The target is a PEGA domain-containing protein from Sutterella.

Target sequence: MRRSAKFTVLGVLGTVLLLSGCTTYVSVASDPEGAVITSADGSETYGRAPVTIEYDRDTLEANLGKVPGFVATWPSGAKAATEAPYVVRDFKYGAQIELQRPADAPGLEEDLRFALEQAQERAKRAEADRRRLQLYYQGGWMHGPFFGPGFWYFP

Starting binder: GPERVLRRLFNRKVNEYAGEGGARAVLKRVLYAVADEYLREHPEEKESFPAFFRRVFRELAREYLAEQQ

A model of the two together, with the target as the first chain:
Amino acid sequence: MRRSAKFTVLGVLGTVLLLSGCTTYVSVASDPEGAVITSADGSETYGRAPVTIEYDRDTLEANLGKVPGFVATWPSGAKAATEAPYVVRDFKYGAQIELQRPADAPGLEEDLRFALEQAQERAKRAEADRRRLQLYYQGGWMHGPFFGPGFWYFP
Amino acid sequence: GPERVLRRLFNRKVNEYAGEGGARAVLKRVLYAVADEYLREHPEEKESFPAFFRRVFRELAREYLAEQQ
């Protein structure tokens, strides 16, 4: 289990005390997909986009929504970054960041090829998962009046 | 409690699927993803899950839709 004291020198103890479900999510994607996401200060590597990063909501609110900025690095070495610090404005639903590869950076064909491979692998997994879930839910509990079309038309 | 677990998972999936499509399209994807991940993490709740999920997810979904205007 990864530690959630991702940003502050003070965070470890506070993180333990705030596990009660007050979490703000920041998703970071890249276009083309598959760039490695790091914090702008270099202290954290979050993984290959898309990634979802969690913050304790109370701690985040106390810091006025500020988190370290994010940097995407594509296989070619191309990079893009957010402002640093980045400011999260919606503490309930979080933020969605998509980092765009610089159009004029060399290596575009390599980065696009990599992204296609990542997308193909993800599509294979999603198809397998969908098939498994369809079999699980064939008992009808997610169909008909329970979750039928009327469910989605409430305000 | 289990409602807080589902709320956290709902908010995570909303965050992950936001940005493409309208709020209702997001909820459609979220419905499936939340149910799948919750049951993977709590397989012992399979029999009680439908009633629990219907109740809690409907409230979370209505709240989300109201906030998206």

All structures and outcomes here are computed predictions, and none comes from a measured affinity.

Round 1 is Arg8Ala + Ala18Glu. The binder's Arg8, in helix 1, lies against the target's Tyr25, and Ala18, in the following loop, touches the target's Gln96. There is reason to expect that the pair weakens binding. No reliable pose emerges, and either the lost arginine or the added acid could be responsible.

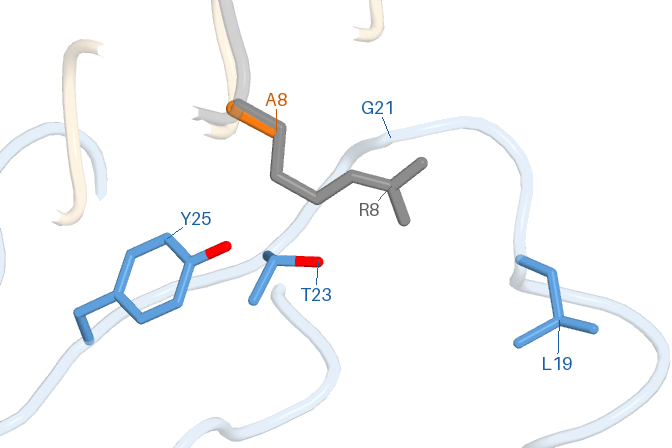
Arg8Ala overlaid on the earlier pose near target Thr23 and Tyr25, with the old side chain gray, the new one orange and target residues blue. Only one of the repeated predictions is pictured each time, with dashes for its possible hydrogen bonds; the text counts only contacts that most of the models share.

Round 2 is Tyr32Phe + Tyr64Leu. Tyr32 in helix 2 rests on the target's Arg130 and Leu133, and Tyr64 in helix 3 on its Tyr93. With these mutations, the binder is predicted to bind much less avidly. The model cannot place it with confidence, and the costs of losing a hydroxyl at 32 and a ring at 64 cannot be separated.

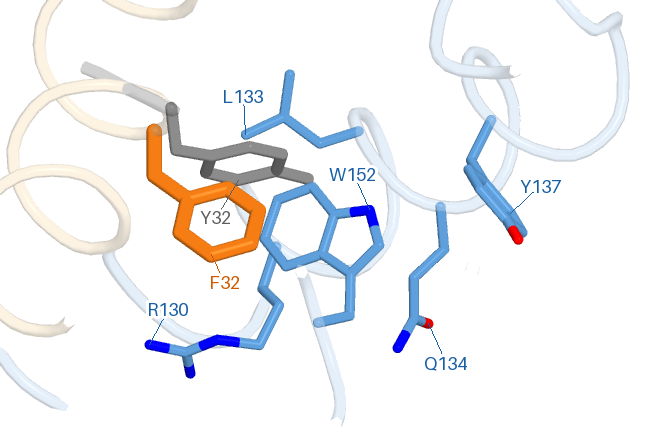
Tyr32Phe with target Arg130, Leu133 and Tyr137.

Round 3 is Arg54Phe + Leu65Ile, both in helix 3. Arg54 lies along the target's Phe146 and Phe147, while Leu65 only grazes its Phe154. Predicted binding is worse than that of the parent sequence, the best design so far, and the pose is uncertain. Arginine's flexible chain may suit those rings better than another ring does, or the beta-branched isoleucine may strain the helix.

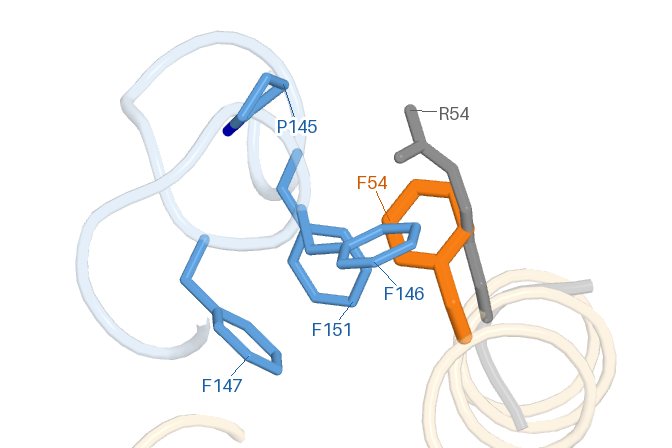
Arg54Phe with target Phe146, Phe147 and Phe151.

Round 4 is Glu63Tyr, at a helix 3 residue that forms a salt bridge with the target's Lys92. Following this mutation, the complex is predicted to be less stable. There is no dependable pose, but the likely cause is that tyrosine cannot supply the negative charge that pairs with the lysine.

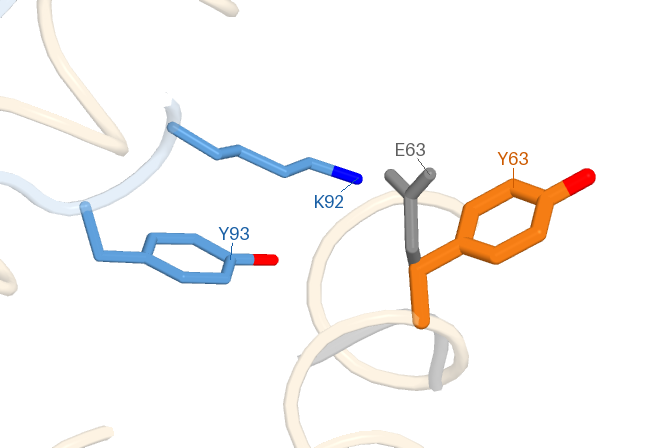
Glu63Tyr overlaid on the earlier pose beside target Lys92 and Tyr93.

For round 5, consider Asn11Tyr. Asn11 in helix 1 hardly reaches the target's Tyr25, Lys92 and Tyr93. Relative to the parent sequence, predicted affinity is greatly raised. Tyr11 nestles against these same residues, so a large ring probably fills space that asparagine leaves empty. The binder's Arg7 also no longer sits near the like charge of Lys92. This becomes the parent sequence.

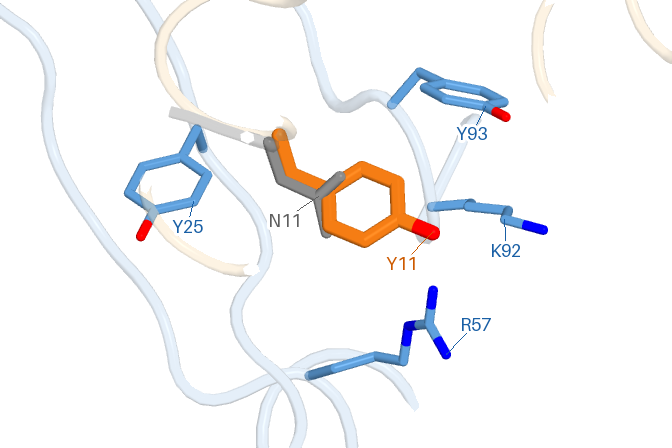
Asn11Tyr among target Tyr25, Lys92 and Tyr93.

Round 6 is Arg8Met. In the current parent, Arg8 has a backbone hydrogen bond with the target's Tyr25 and a salt bridge with its Glu54. If the binder carries this mutation, it is expected to bind far less strongly. No trustworthy pose results. Methionine keeps much of the length but none of the charge, which suggests that the charge matters here.

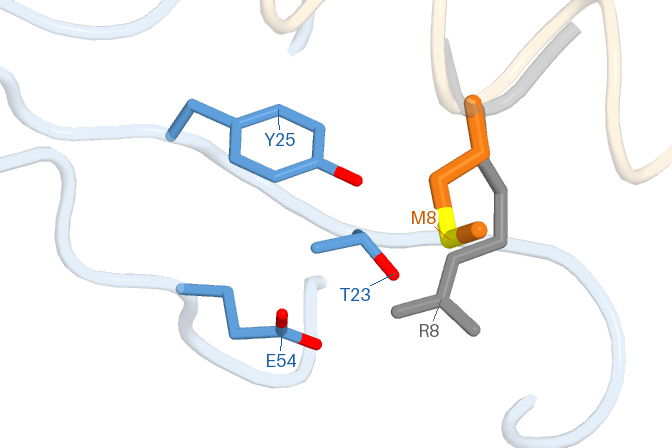
Arg8Met overlaid on the earlier pose near target Tyr25 and Glu54.

Round 7 is Phe53His + Glu67Leu, both in helix 3. Phe53 touches the target's Phe147. Glu67 lies against the target's Lys92 and Tyr93, with a salt bridge to the first and a hydrogen bond to the second. There is reason to expect much weaker binding. The pose is unresolved. Leucine can make neither polar bond and histidine is less hydrophobic than phenylalanine, so either could contribute.

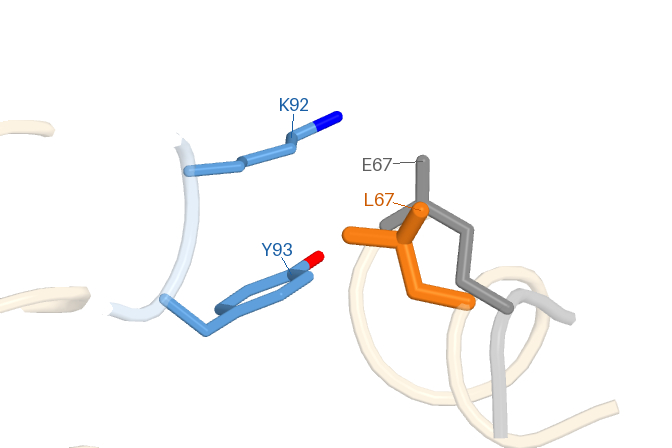
Glu67Leu overlaid on the earlier pose beside target Lys92 and Tyr93.

Round 8 is Arg8Lys + Leu31Phe. Arg8 bonds with the target's Tyr25 and Glu54, and Leu31 in helix 2 contacts its Phe147 and Trp152. With this pair, the binder is predicted to bind more avidly. Lys8 keeps the Glu54 salt bridge, and Phe31 reaches Met142 and Phe151 as well as Phe147 and Trp152. Nearby, the binder's Ala51 meets the target's Phe146, and its Arg58 hydrogen-bonds to the backbone of Phe151 and Tyr153. Fuller packing of this hydrophobic patch is a plausible reason, though neither mutation is tested alone. Both enter the parent sequence.

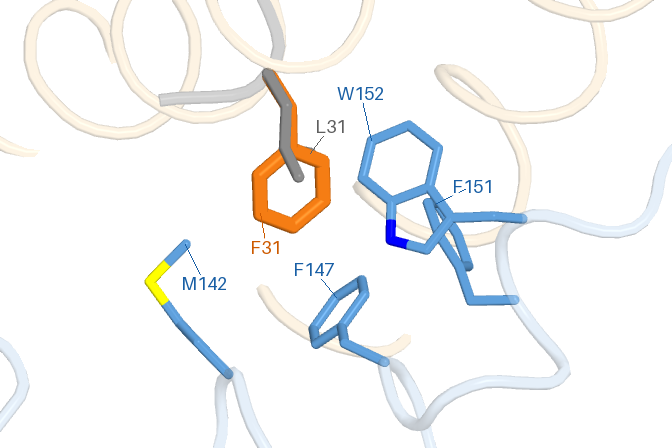
Leu31Phe among target Met142, Phe147, Phe151 and Trp152.

Round 9 is Asn15Glu. Asn15 in helix 1 hydrogen-bonds to the target backbone at Tyr25, Ser27, Tyr93 and Ala95, and also bonds with Ser27 itself and Gln96. Predicted binding after the mutation is far worse than the parent's, with no credible pose. An amide both donates and accepts hydrogen bonds, whereas the longer, charged glutamate only accepts, so it probably cannot satisfy this network.

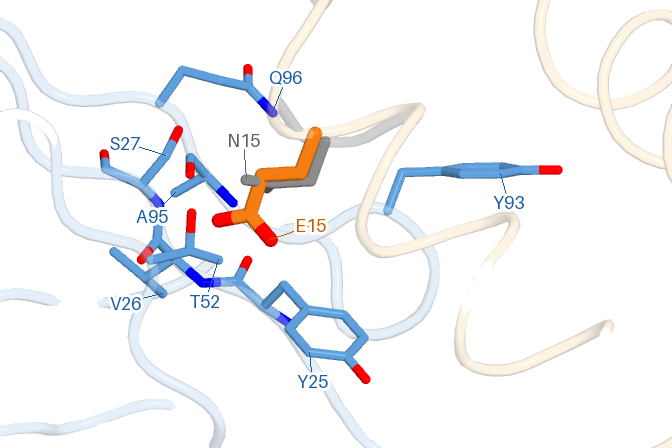
Asn15Glu overlaid on the earlier pose among target Tyr25, Ser27, Tyr93 and Ala95.

Round 10 is Arg24Leu, where the helix 2 arginine hydrogen-bonds to the backbone of the target's Trp152. Following this mutation, the modelled complex is less stable. Leu24 only brushes Phe147, and the binder's Lys28 and Phe31 lose Trp152, although some contacts form elsewhere. The arginine may help hold that tryptophan in place.

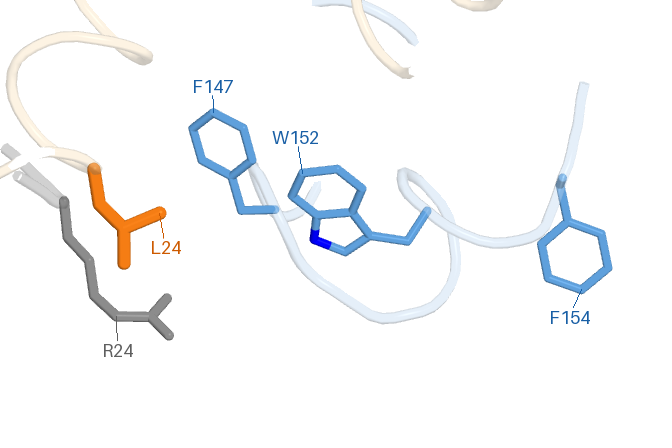
Arg24Leu with target Phe147, Trp152 and Phe154.

For round 11, consider Phe53Trp, at the residue that touches the target's Phe147. Predicted affinity is neither appreciably raised nor lowered. Trp53 has no consistent target contact. The binder's Phe57 picks up Phe147 and Ala35 picks up Trp141, while Phe31 loses Phe151 and Trp152. These shifts may roughly cancel, and the parent stays.

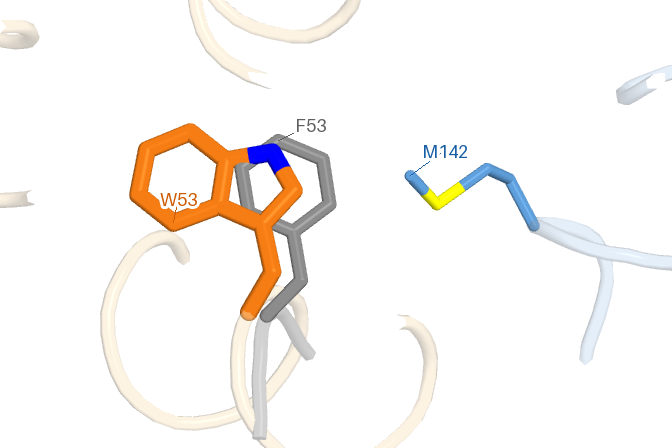
Phe53Trp near target Met142, with the old binder overlaid on the new pose.

Round 12 is Ala35Gly. Ala35 in helix 2 has a backbone hydrogen bond with the target's Tyr137. If the binder takes this mutation, it is expected to bind less strongly. The pose shifts, and Gly35 just skims Trp141. The binder's Phe31 and Phe53 gain Trp141, but Arg24's bond to Trp152 and Leu39's contact with Tyr137 disappear. Glycine may loosen the helix that positions these residues.

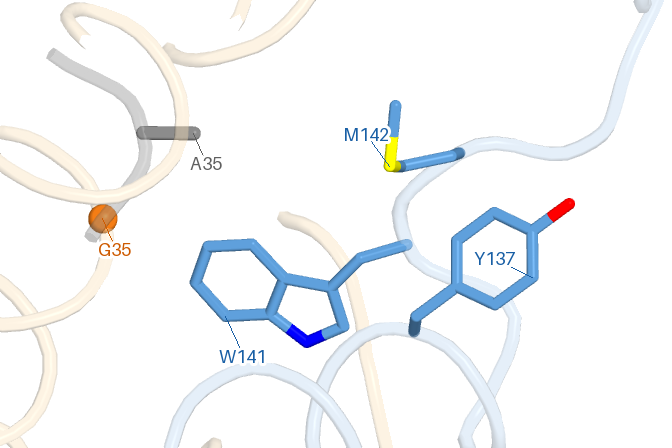
Ala35Gly with target Tyr137, Trp141 and Met142.

Round 13 is Glu67Asp, at the acid that engages the target's Lys92 and Tyr93. There is reason to expect that it strengthens binding. Asp67 keeps the salt bridge and hydrogen bond but now lies against Tyr93 alone, and the binder's Leu39 loses the target's Tyr137. The contacts do not explain the gain, though a shorter side chain may give up less freedom on binding. Asp67 joins the parent sequence.

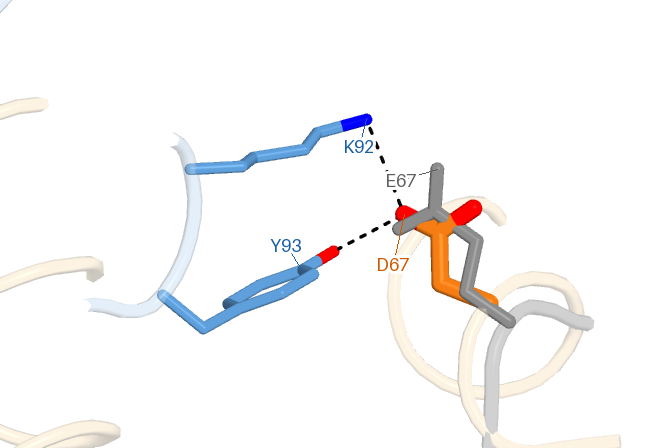
Glu67Asp beside target Lys92 and Tyr93.

Round 14 is Arg12Glu + Arg40Ile. Arg12 in helix 1 lies on the target's Tyr25 and Thr52, and Arg40 in helix 2 is close to the like charge of its Arg132. With these mutations, the binder is expected to bind far less avidly. Glu12 hydrogen-bonds to Thr52 but leaves Tyr25, and Ile40 touches Asp129. The binder's Asn15 also loses its bonds to the Tyr25 and Ser27 backbone. That disruption may be the main cost, but it cannot be pinned on either mutation.

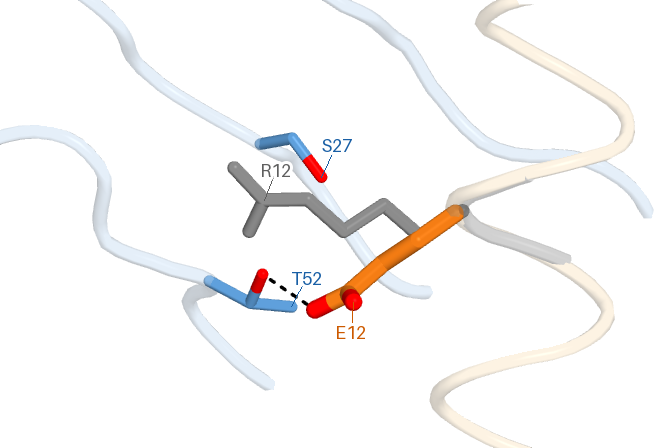
Arg12Glu near target Ser27 and Thr52, with the old binder overlaid on the new pose.

Round 15 is Arg12Lys, again at the residue resting on the target's Tyr25 and Thr52. Predicted binding is about on par with the parent's. Lys12 keeps the same contacts, so either long, basic side chain seems to serve. The parent is unchanged.

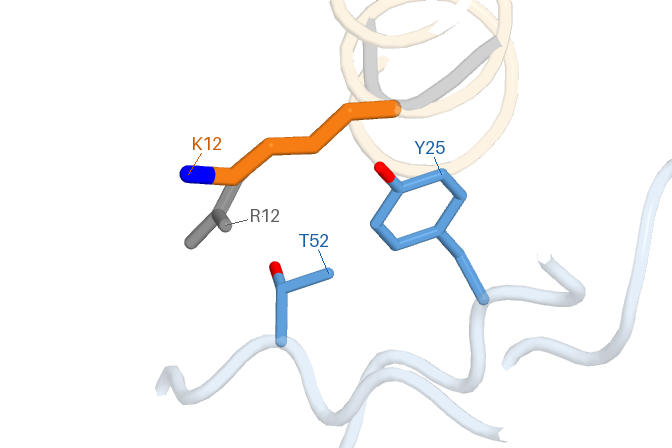
Arg12Lys with target Tyr25 and Thr52.

Round 16 is Leu27Phe, at a helix 2 residue in only glancing contact with the target's Trp152. Following this mutation, the complex is predicted to be much less stable. With no reliable pose the cause is unclear, though the ring might crowd Trp152 or the binder's own core.

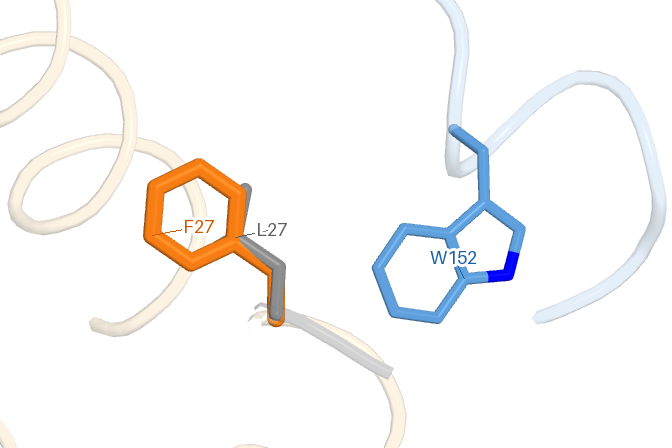
Leu27Phe overlaid on the earlier pose beside target Trp152.

The best design overall is the round 13 parent, carrying Arg8Lys + Asn11Tyr + Leu31Phe + Glu67Asp. It has a confidently modelled interface and is predicted to bind far better than the starting binder.

Final binder: GPERVLRKLFYRKVNEYAGEGGARAVLKRVFYAVADEYLREHPEEKESFPAFFRRVFRELAREYLADQQ

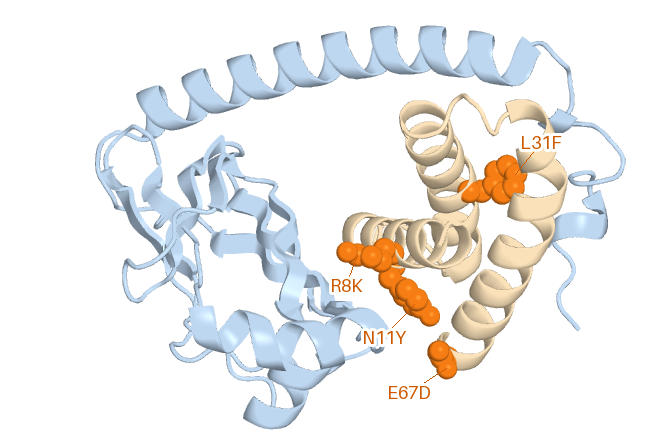
The whole final complex, with the target pale blue, the binder pale orange and the side chains that differ from the start as orange spheres.

Around the target's Tyr25, Lys92 and Tyr93, the predictions favor tyrosine at binder position 11 and asparagine at 15 to bond with the target backbone. They also favor a positive charge at 8 facing Glu54, arginine or lysine at 12, and acids at 63 and 67 facing Lys92, with aspartate preferred at 67.

Against the target's hydrophobic stretch from Trp141 to Phe154, the best design uses phenylalanines at 31, 53 and 57, with arginines at 24, 54 and 58 bonding to the target backbone. The predictions argue against removing the charge at 8, 24 or 63, an acid at 15, and glycine at 35. Extra bulk is favored only in places: a larger ring brings no predicted gain at 53, and phenylalanine at 27 brings a large predicted loss.